User: The target is a virulence factor domain-containing protein from an Actinomycetes bacterium.

Target sequence: MIRWRDIPAQVIARRGRDTARRLMPESFQEAIDAAAMVAGLTGSDEYAASFRTERRPCGEDLEAEAEAAYQRLLAEWTPEVLRAAVRSGGLREGGAG

Starting minibinder: PPSREEQIREAQAGIAVLRGVELSDASVEADRRSLRAFLSSILERNRGVNRFLAKNVAGAIVLLDRAESASEQYDVVAFVIGFLEEVIRRLRRQ

A model of the two together, with the target as the first chain:
Amino acid sequence: MIRWRDIPAQVIARRGRDTARRLMPESFQEAIDAAAMVAGLTGSDEYAASFRTERRPCGEDLEAEAEAAYQRLLAEWTPEVLRAAVRSGGLREGGAG
Amino acid sequence: PPSREEQIREAQAGIAVLRGVELSDASVEADRRSLRAFLSSILERNRGVNRFLAKNVAGAIVLLDRAESASEQYDVVAFVIGFLEEVIRRLRRQ
Repeated sequence: MIRWRDIPAQVIARRGRDTARRLMPESFQEAIDAAAMVAGLTGSDEYAASFRTERRPCGEDLEAEAEAAYQRLLAEWTPEVLRAAVRSGGLREGGAG
Repeated sequence: PPSREEQIREAQAGIAVLRGVELSDASVEADRRSLRAFLSSILERNRGVNRFLAKNVAGAIVLLDRAESASEQYDVVAFVIGFLEEVIRRLRRQ
């Protein structure tokens, strides 16, 4: 998965060259932009440096894995959670949780 | 400034190139240089044209510079393809 600070941007399930992808909805991209402004990371270098990858083993069905992860992130990242992350500059309360 | 149709064609061409890359743990540095040059060309063509594409490609370049394996480089490739596809979808909605 790729995120900007703690905010999810895209889910990628991949094995070799086989890939399934889910881009988070536009509201997530808008939240990332707003969070970057709150954090004072408006320069392109500082903004770009905040992208992160997170890797986990995934099962055999890449499309099912990508869809399941996407739906979990949508359920976890409600509009209220997104707004709170924006106010904290893209950081989720509790960090890893 | 490029037309909507030109932007779609450029995005489709970028996807085709990225889907065709052959990356190897034996050539991580050479592959990084090639991918970086390609992503940088996308970034510069879209700076001031498509802010969402430019900012996400800039992020991809940072992730590429951190990548230490072909697997990590393929993750960056997948990230860029996904965003190029979304850009096409957005342009077709206009």

Expert: Every structure and outcome here is a computed prediction, not an experimental measurement.

User: What does R51->P + S71->D do to the binder? R51, in helix 3, has no lasting target contact, while S71, in helix 4, hydrogen-bonds to target R14.

Expert: Predicted binding stays about level, so the starting design remains the baseline. D71 forms salt bridges with target R14 and R55, and P51 makes no stable contact. Plausible charge pairing need not bring a net gain.

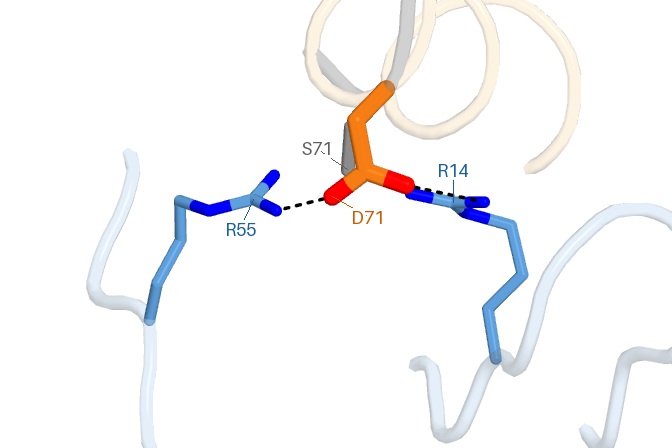
S71->D beside target R14 and R55, with the old side chain gray, the new one orange and target residues blue. The close-ups each come from a single predicted structure, whose polar contacts are dashed; the discussion ignores those that don't recur across predictions.

User: And R51->M alone, at that same non-contacting position?

Expert: No real change in binding is predicted, and it is not kept. Methionine also fails to engage the target, suggesting this position matters little to the interface.

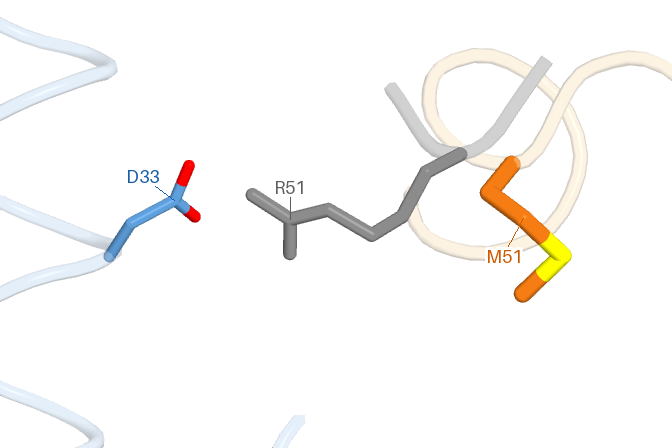
R51->M with target D33.

User: What about S71->D + A78->D? In helix 4, S71 bonds to target R14 and A78 rests against target I12.

Expert: This variant is predicted to boost binding and becomes the baseline. D71 again pairs with target R14 and R55. D78 retains the I12 contact, hydrogen-bonds to T19 and forms salt bridges with R14 and R21. A polar group probably suits this arginine-lined patch better than alanine does, though neither substitution is tested alone.

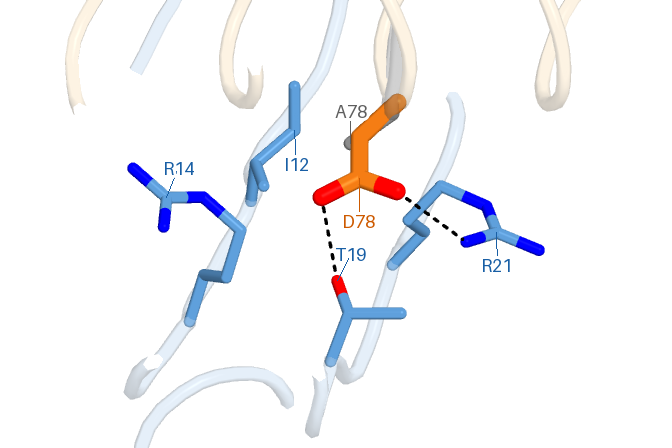
A78->D among target I12, R14, T19 and R21.

User: Then D78->Q + R89->L? D78 has those salt bridges, and R89, later in helix 4, grazes target L23.

Expert: Binding is predicted to hold steady, and the baseline stands. Q78 still lies against target I12 and T19 and hydrogen-bonds to R21, while L89 has no stable contact. A neutral polar group can apparently stand in for the acid.

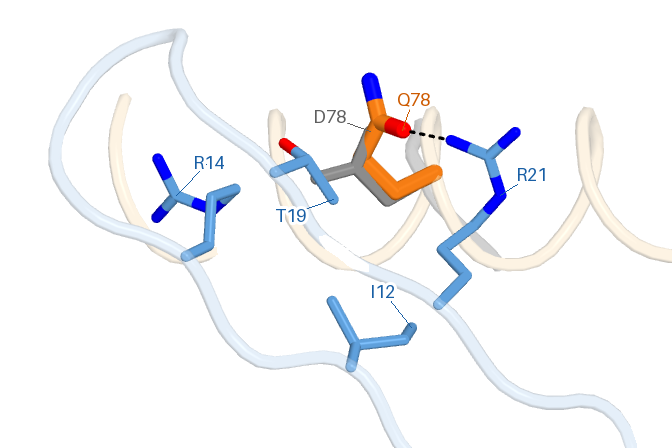
D78->Q among target I12, R14, T19 and R21.

User: How does G59->P + V62->A fare in helix 3? G59 skims target A48 and F51, and V62 sits against A48 and A49.

Expert: The pair is predicted to diminish binding and is dropped. P59 meets target F51, and A62 reaches only A48. Nearby, the binder loses contacts with target Y47 and R52, plus a hydrogen bond to A49's backbone. Proline may distort the helix, but the smaller alanine could also contribute.

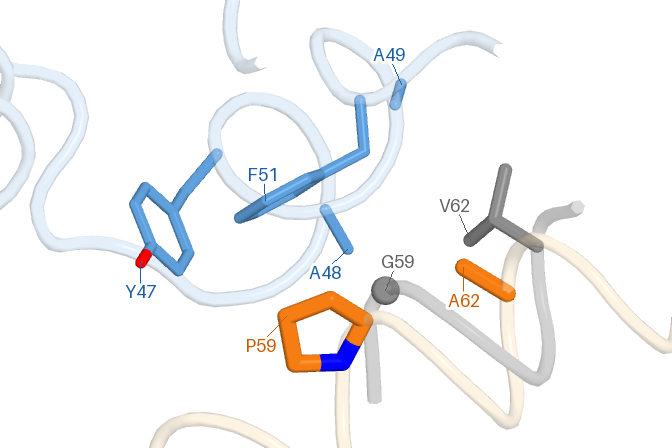
G59->P + V62->A near target Y47, A48, A49 and F51.

User: What if V62->S alone replaces the valine facing target A48 and A49?

Expert: Serine is predicted to boost binding and joins the baseline. It stays against target A48 and hydrogen-bonds to its backbone. The likely advantage is the hydroxyl, which valine and alanine both lack.

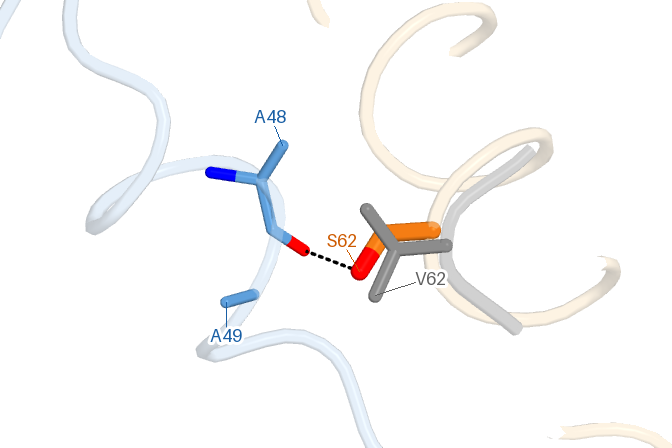
V62->S beside target A48 and A49.

User: And A58->D + F79->I? A58, in helix 3, brushes target A48. F79, in helix 4, nestles against target I2, Q10 and F51.

Expert: Together they are predicted to diminish binding, so neither is kept. D58 still only brushes target A48. I79 touches I2 and I12 but loses the packing against Q10 and F51. The aromatic ring may fill this site better, although the added acid could share the blame.

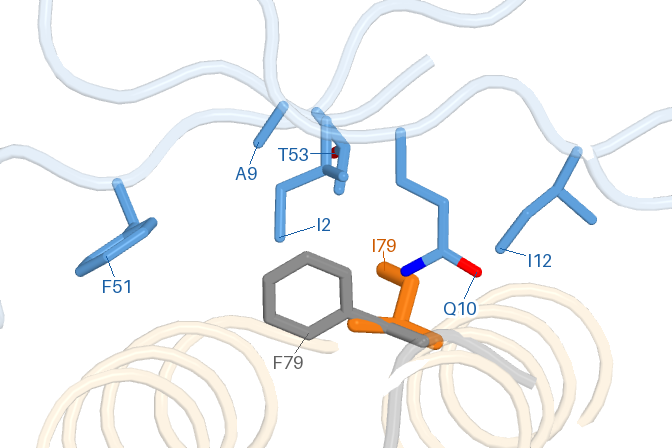
F79->I near target I2, Q10, I12 and F51.

User: How about D78->Y, replacing the aspartate that pairs with target R14 and R21?

Expert: Tyrosine is predicted to diminish binding sharply and is discarded. It lies against target I12, R14 and T19 and bonds to R17's backbone, but the salt bridges vanish and binder I81 loses target R21. Since glutamine is tolerated, bulk seems a likelier cause than lost charge alone.

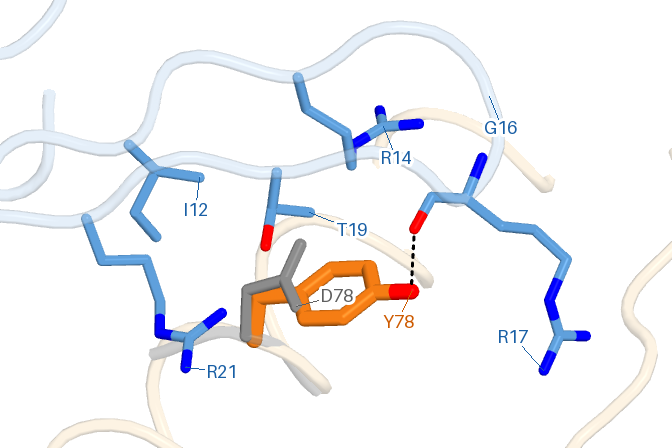
D78->Y near target I12, R14, R17, T19 and R21.

User: What happens with K55->A + E85->W? K55, in helix 3, pairs with target D33 and touches Y47. E85, in helix 4, pairs with target R21.

Expert: The variant is predicted to diminish binding greatly, and the baseline stays. A55 retains target Y47, W85 finds no lasting partner, and both salt bridges go. Trading a polar partner of R21 for an unengaged ring may be costly, but the substitutions cannot be separated here.

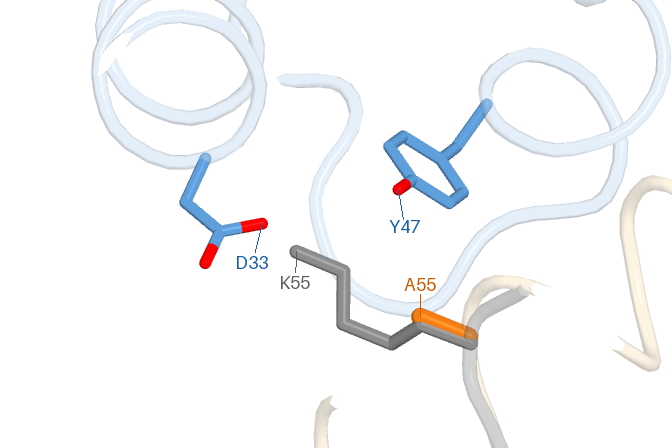
K55->A beside target D33 and Y47.

User: And N56->S, where the helix 3 asparagine hydrogen-bonds to target Q29?

Expert: That is predicted to diminish binding, so asparagine stays. Serine makes no stable contact, probably being too short. Binder R90 picks up a bond to target Q29, apparently without compensating.

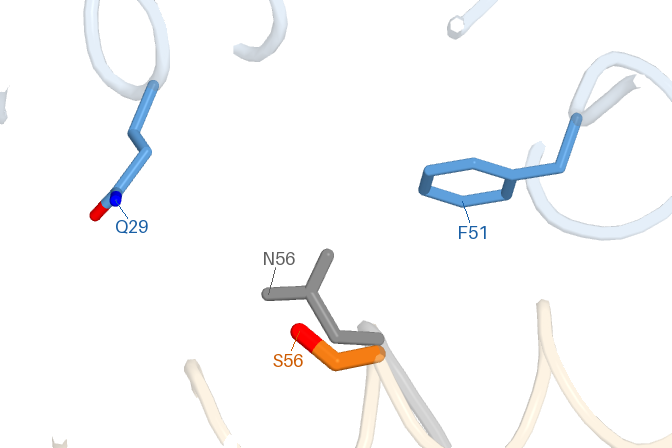
N56->S near target Q29 and F51.

User: What of D75->Y + F83->L in helix 4? D75 forms salt bridges with target R14 and R55, and F83 touches L23 and Q29.

Expert: The combination is predicted to boost binding, and both are carried forward. Y75 spreads across target M1, I2, I12, R14, T53 and R55, hydrogen-bonding to the backbones of M1 and I12. L83 merely grazes Q10. Tyrosine's mix of packing and polar bonding is a plausible explanation, though its effect is not isolated.

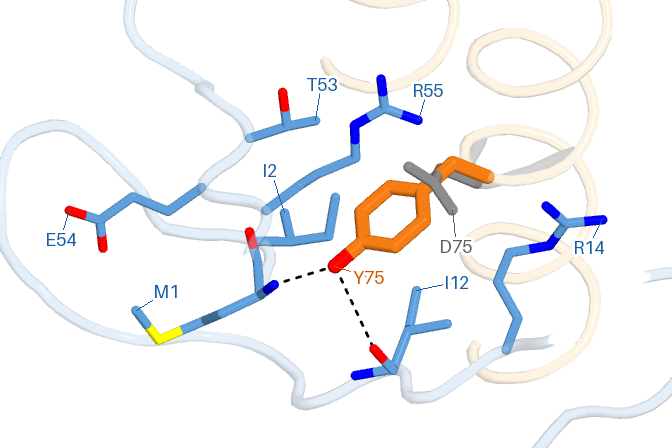
D75->Y among target M1, I2, I12, R14, T53 and R55.

User: Suppose S62->V + Y75->D restores the original residues. S62 bonds to target A48's backbone, and Y75 covers the patch around target I2 and I12.

Expert: Reverting is predicted to diminish binding, leaving the baseline in place. V62 regains target A49 and D75 its salt bridges, but the backbone hydrogen bonds and tyrosine's packing disappear. This fits the earlier preference for serine, so the loss cannot be assigned to position 75 alone.

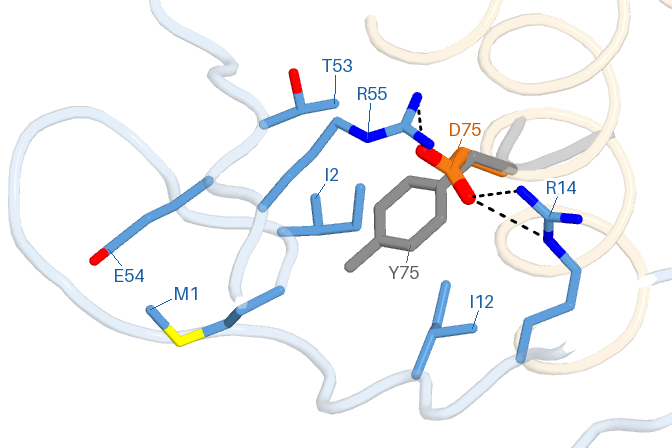
Y75->D among target M1, I2, I12, R14, T53 and R55.

User: And E72->H + G82->N in helix 4? E72 lightly touches target R55, and G82 skims Q10 and R21.

Expert: These are predicted to diminish binding and are not adopted. H72 hydrogen-bonds to target T53, and N82 to Q10 and R22's backbone. However, binder Y75 loses its bond to target M1 and its packing against I2 and T53. The new contacts may come at the cost of seating tyrosine well.

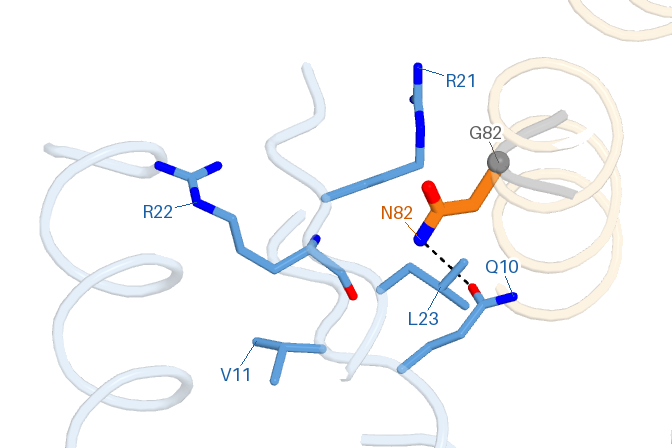
G82->N near target Q10, R21, R22 and L23.

User: What about D78->E + E85->Q? Both acids pair with target R21, and D78 also with R14.

Expert: Predicted binding is essentially unchanged, as is the baseline. E78 keeps the salt bridge to target R21 and bonds to T19, while Q85 hydrogen-bonds to R21. Similar polar groups seem able to serve this arginine.

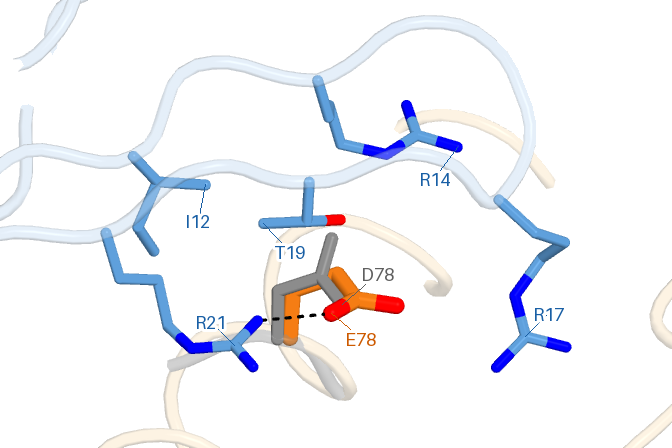
D78->E near target I12, R14, T19 and R21.

User: How does Y75->W + F79->G compare? Y75 bonds to the backbones of target M1 and I12, and F79 contacts I2, Q10 and F51.

Expert: It is predicted to diminish binding and is set aside. W75 touches target I12, R14 and R55 without those hydrogen bonds, and G79 makes only a backbone bond to Q10. Binder L63 also loses target I2, so weakened hydrophobic packing there is a likely factor.

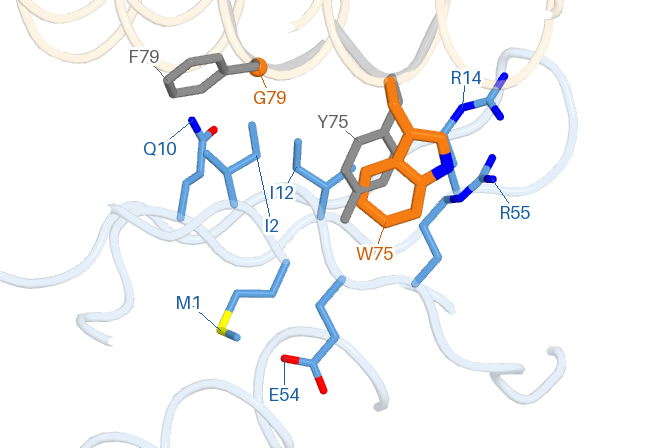
Y75->W + F79->G near target M1, I2, Q10, I12, R14 and R55.

User: And K55->E, reversing the charge that pairs with target D33, beside Y47?

Expert: Little change in binding is predicted, and lysine stays. E55 still touches target Y47 despite sitting near the like-charged D33. The salt bridge thus looks dispensable, which casts more suspicion on tryptophan in K55->A + E85->W.

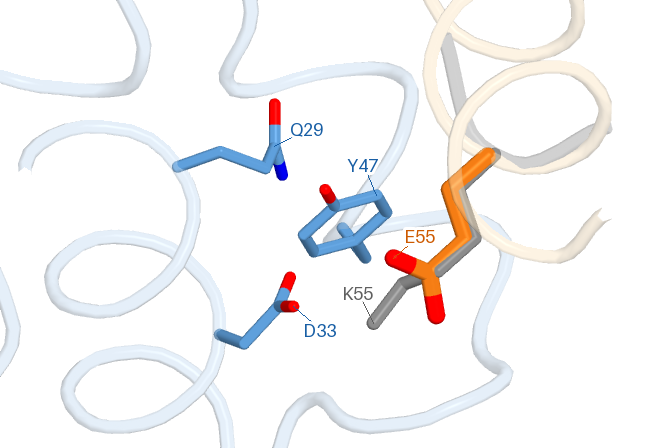
K55->E near target Q29, D33 and Y47.

User: What does V21->L do? This binder loop residue just grazes target R17.

Expert: The variant is predicted to bind about as well and is not kept. Leucine has no lasting target contact, suggesting the position is peripheral.

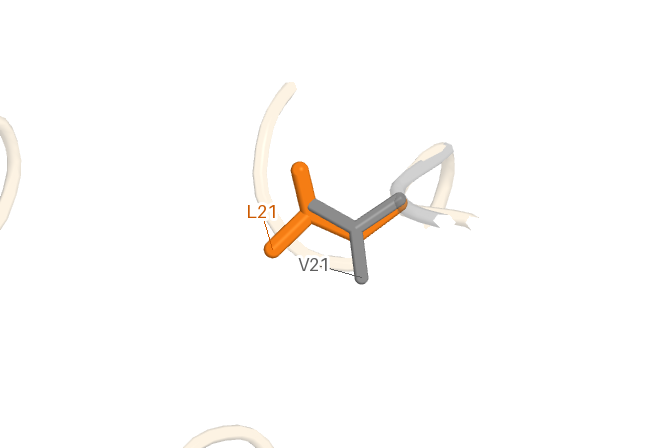
V21->L, with no target residue close enough to draw.

User: And N56->F + D78->R? N56 hydrogen-bonds to target Q29, and D78 pairs with R14 and R21.

Expert: This pair is predicted to diminish binding substantially and is dropped. F56 lies against target Q29, I32 and F51 without the hydrogen bond. R78 bonds to target R17's backbone but puts a long, positive side chain among arginines, and binder R90 loses its salt bridge to target E26. Repulsion and crowding are plausible, though either substitution could contribute.

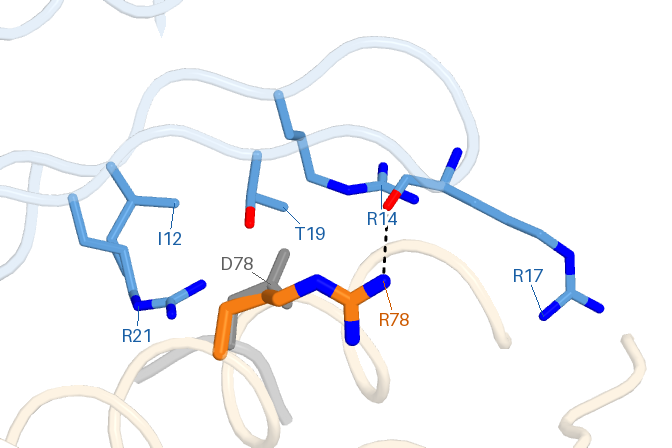
D78->R near target I12, R14, R17, T19 and R21.

User: Which design comes out best, and what does this target want?

Expert: The best carries V62->S + S71->D + D75->Y + A78->D + F83->L. It is predicted to bind far better than the start, with a confidently modelled interface.

Final sequence: PPSREEQIREAQAGIAVLRGVELSDASVEADRRSLRAFLSSILERNRGVNRFLAKNVAGAISLLDRAESADEQYYVVDFVIGLLEEVIRRLRRQ

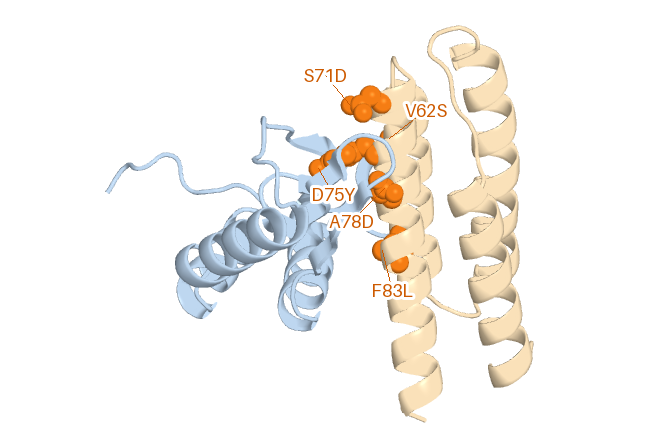
The final complex, with the target pale blue, the binder pale orange and changed side chains as orange spheres.

The predictions favor binder helix 4 lying against the target's strands, combining aromatic packing with polar partners for its arginines. Binder Y75 and F79 cover the patch around target I2, though the evidence for each comes from paired substitutions. Position 78 suits aspartate, with glutamate or glutamine tolerated, and position 85 accepts glutamate or glutamine beside target R21. D71 pairs with target R14 and R55 but shows no benefit of its own.

In helix 3, the predictions favor serine at 62 for target A48's backbone and asparagine at 56 for target Q29. Binder L63 and R66 also contact the target around F51 but are never varied. Positions 21 and 51, and the charge at 55, appear to matter little.

The clearest things to avoid are tyrosine at 78 and serine at 56. Paired variants also caution against arginine at 78, tryptophan at 85, proline at 59, smaller residues at 79 and new contacts that disturb Y75.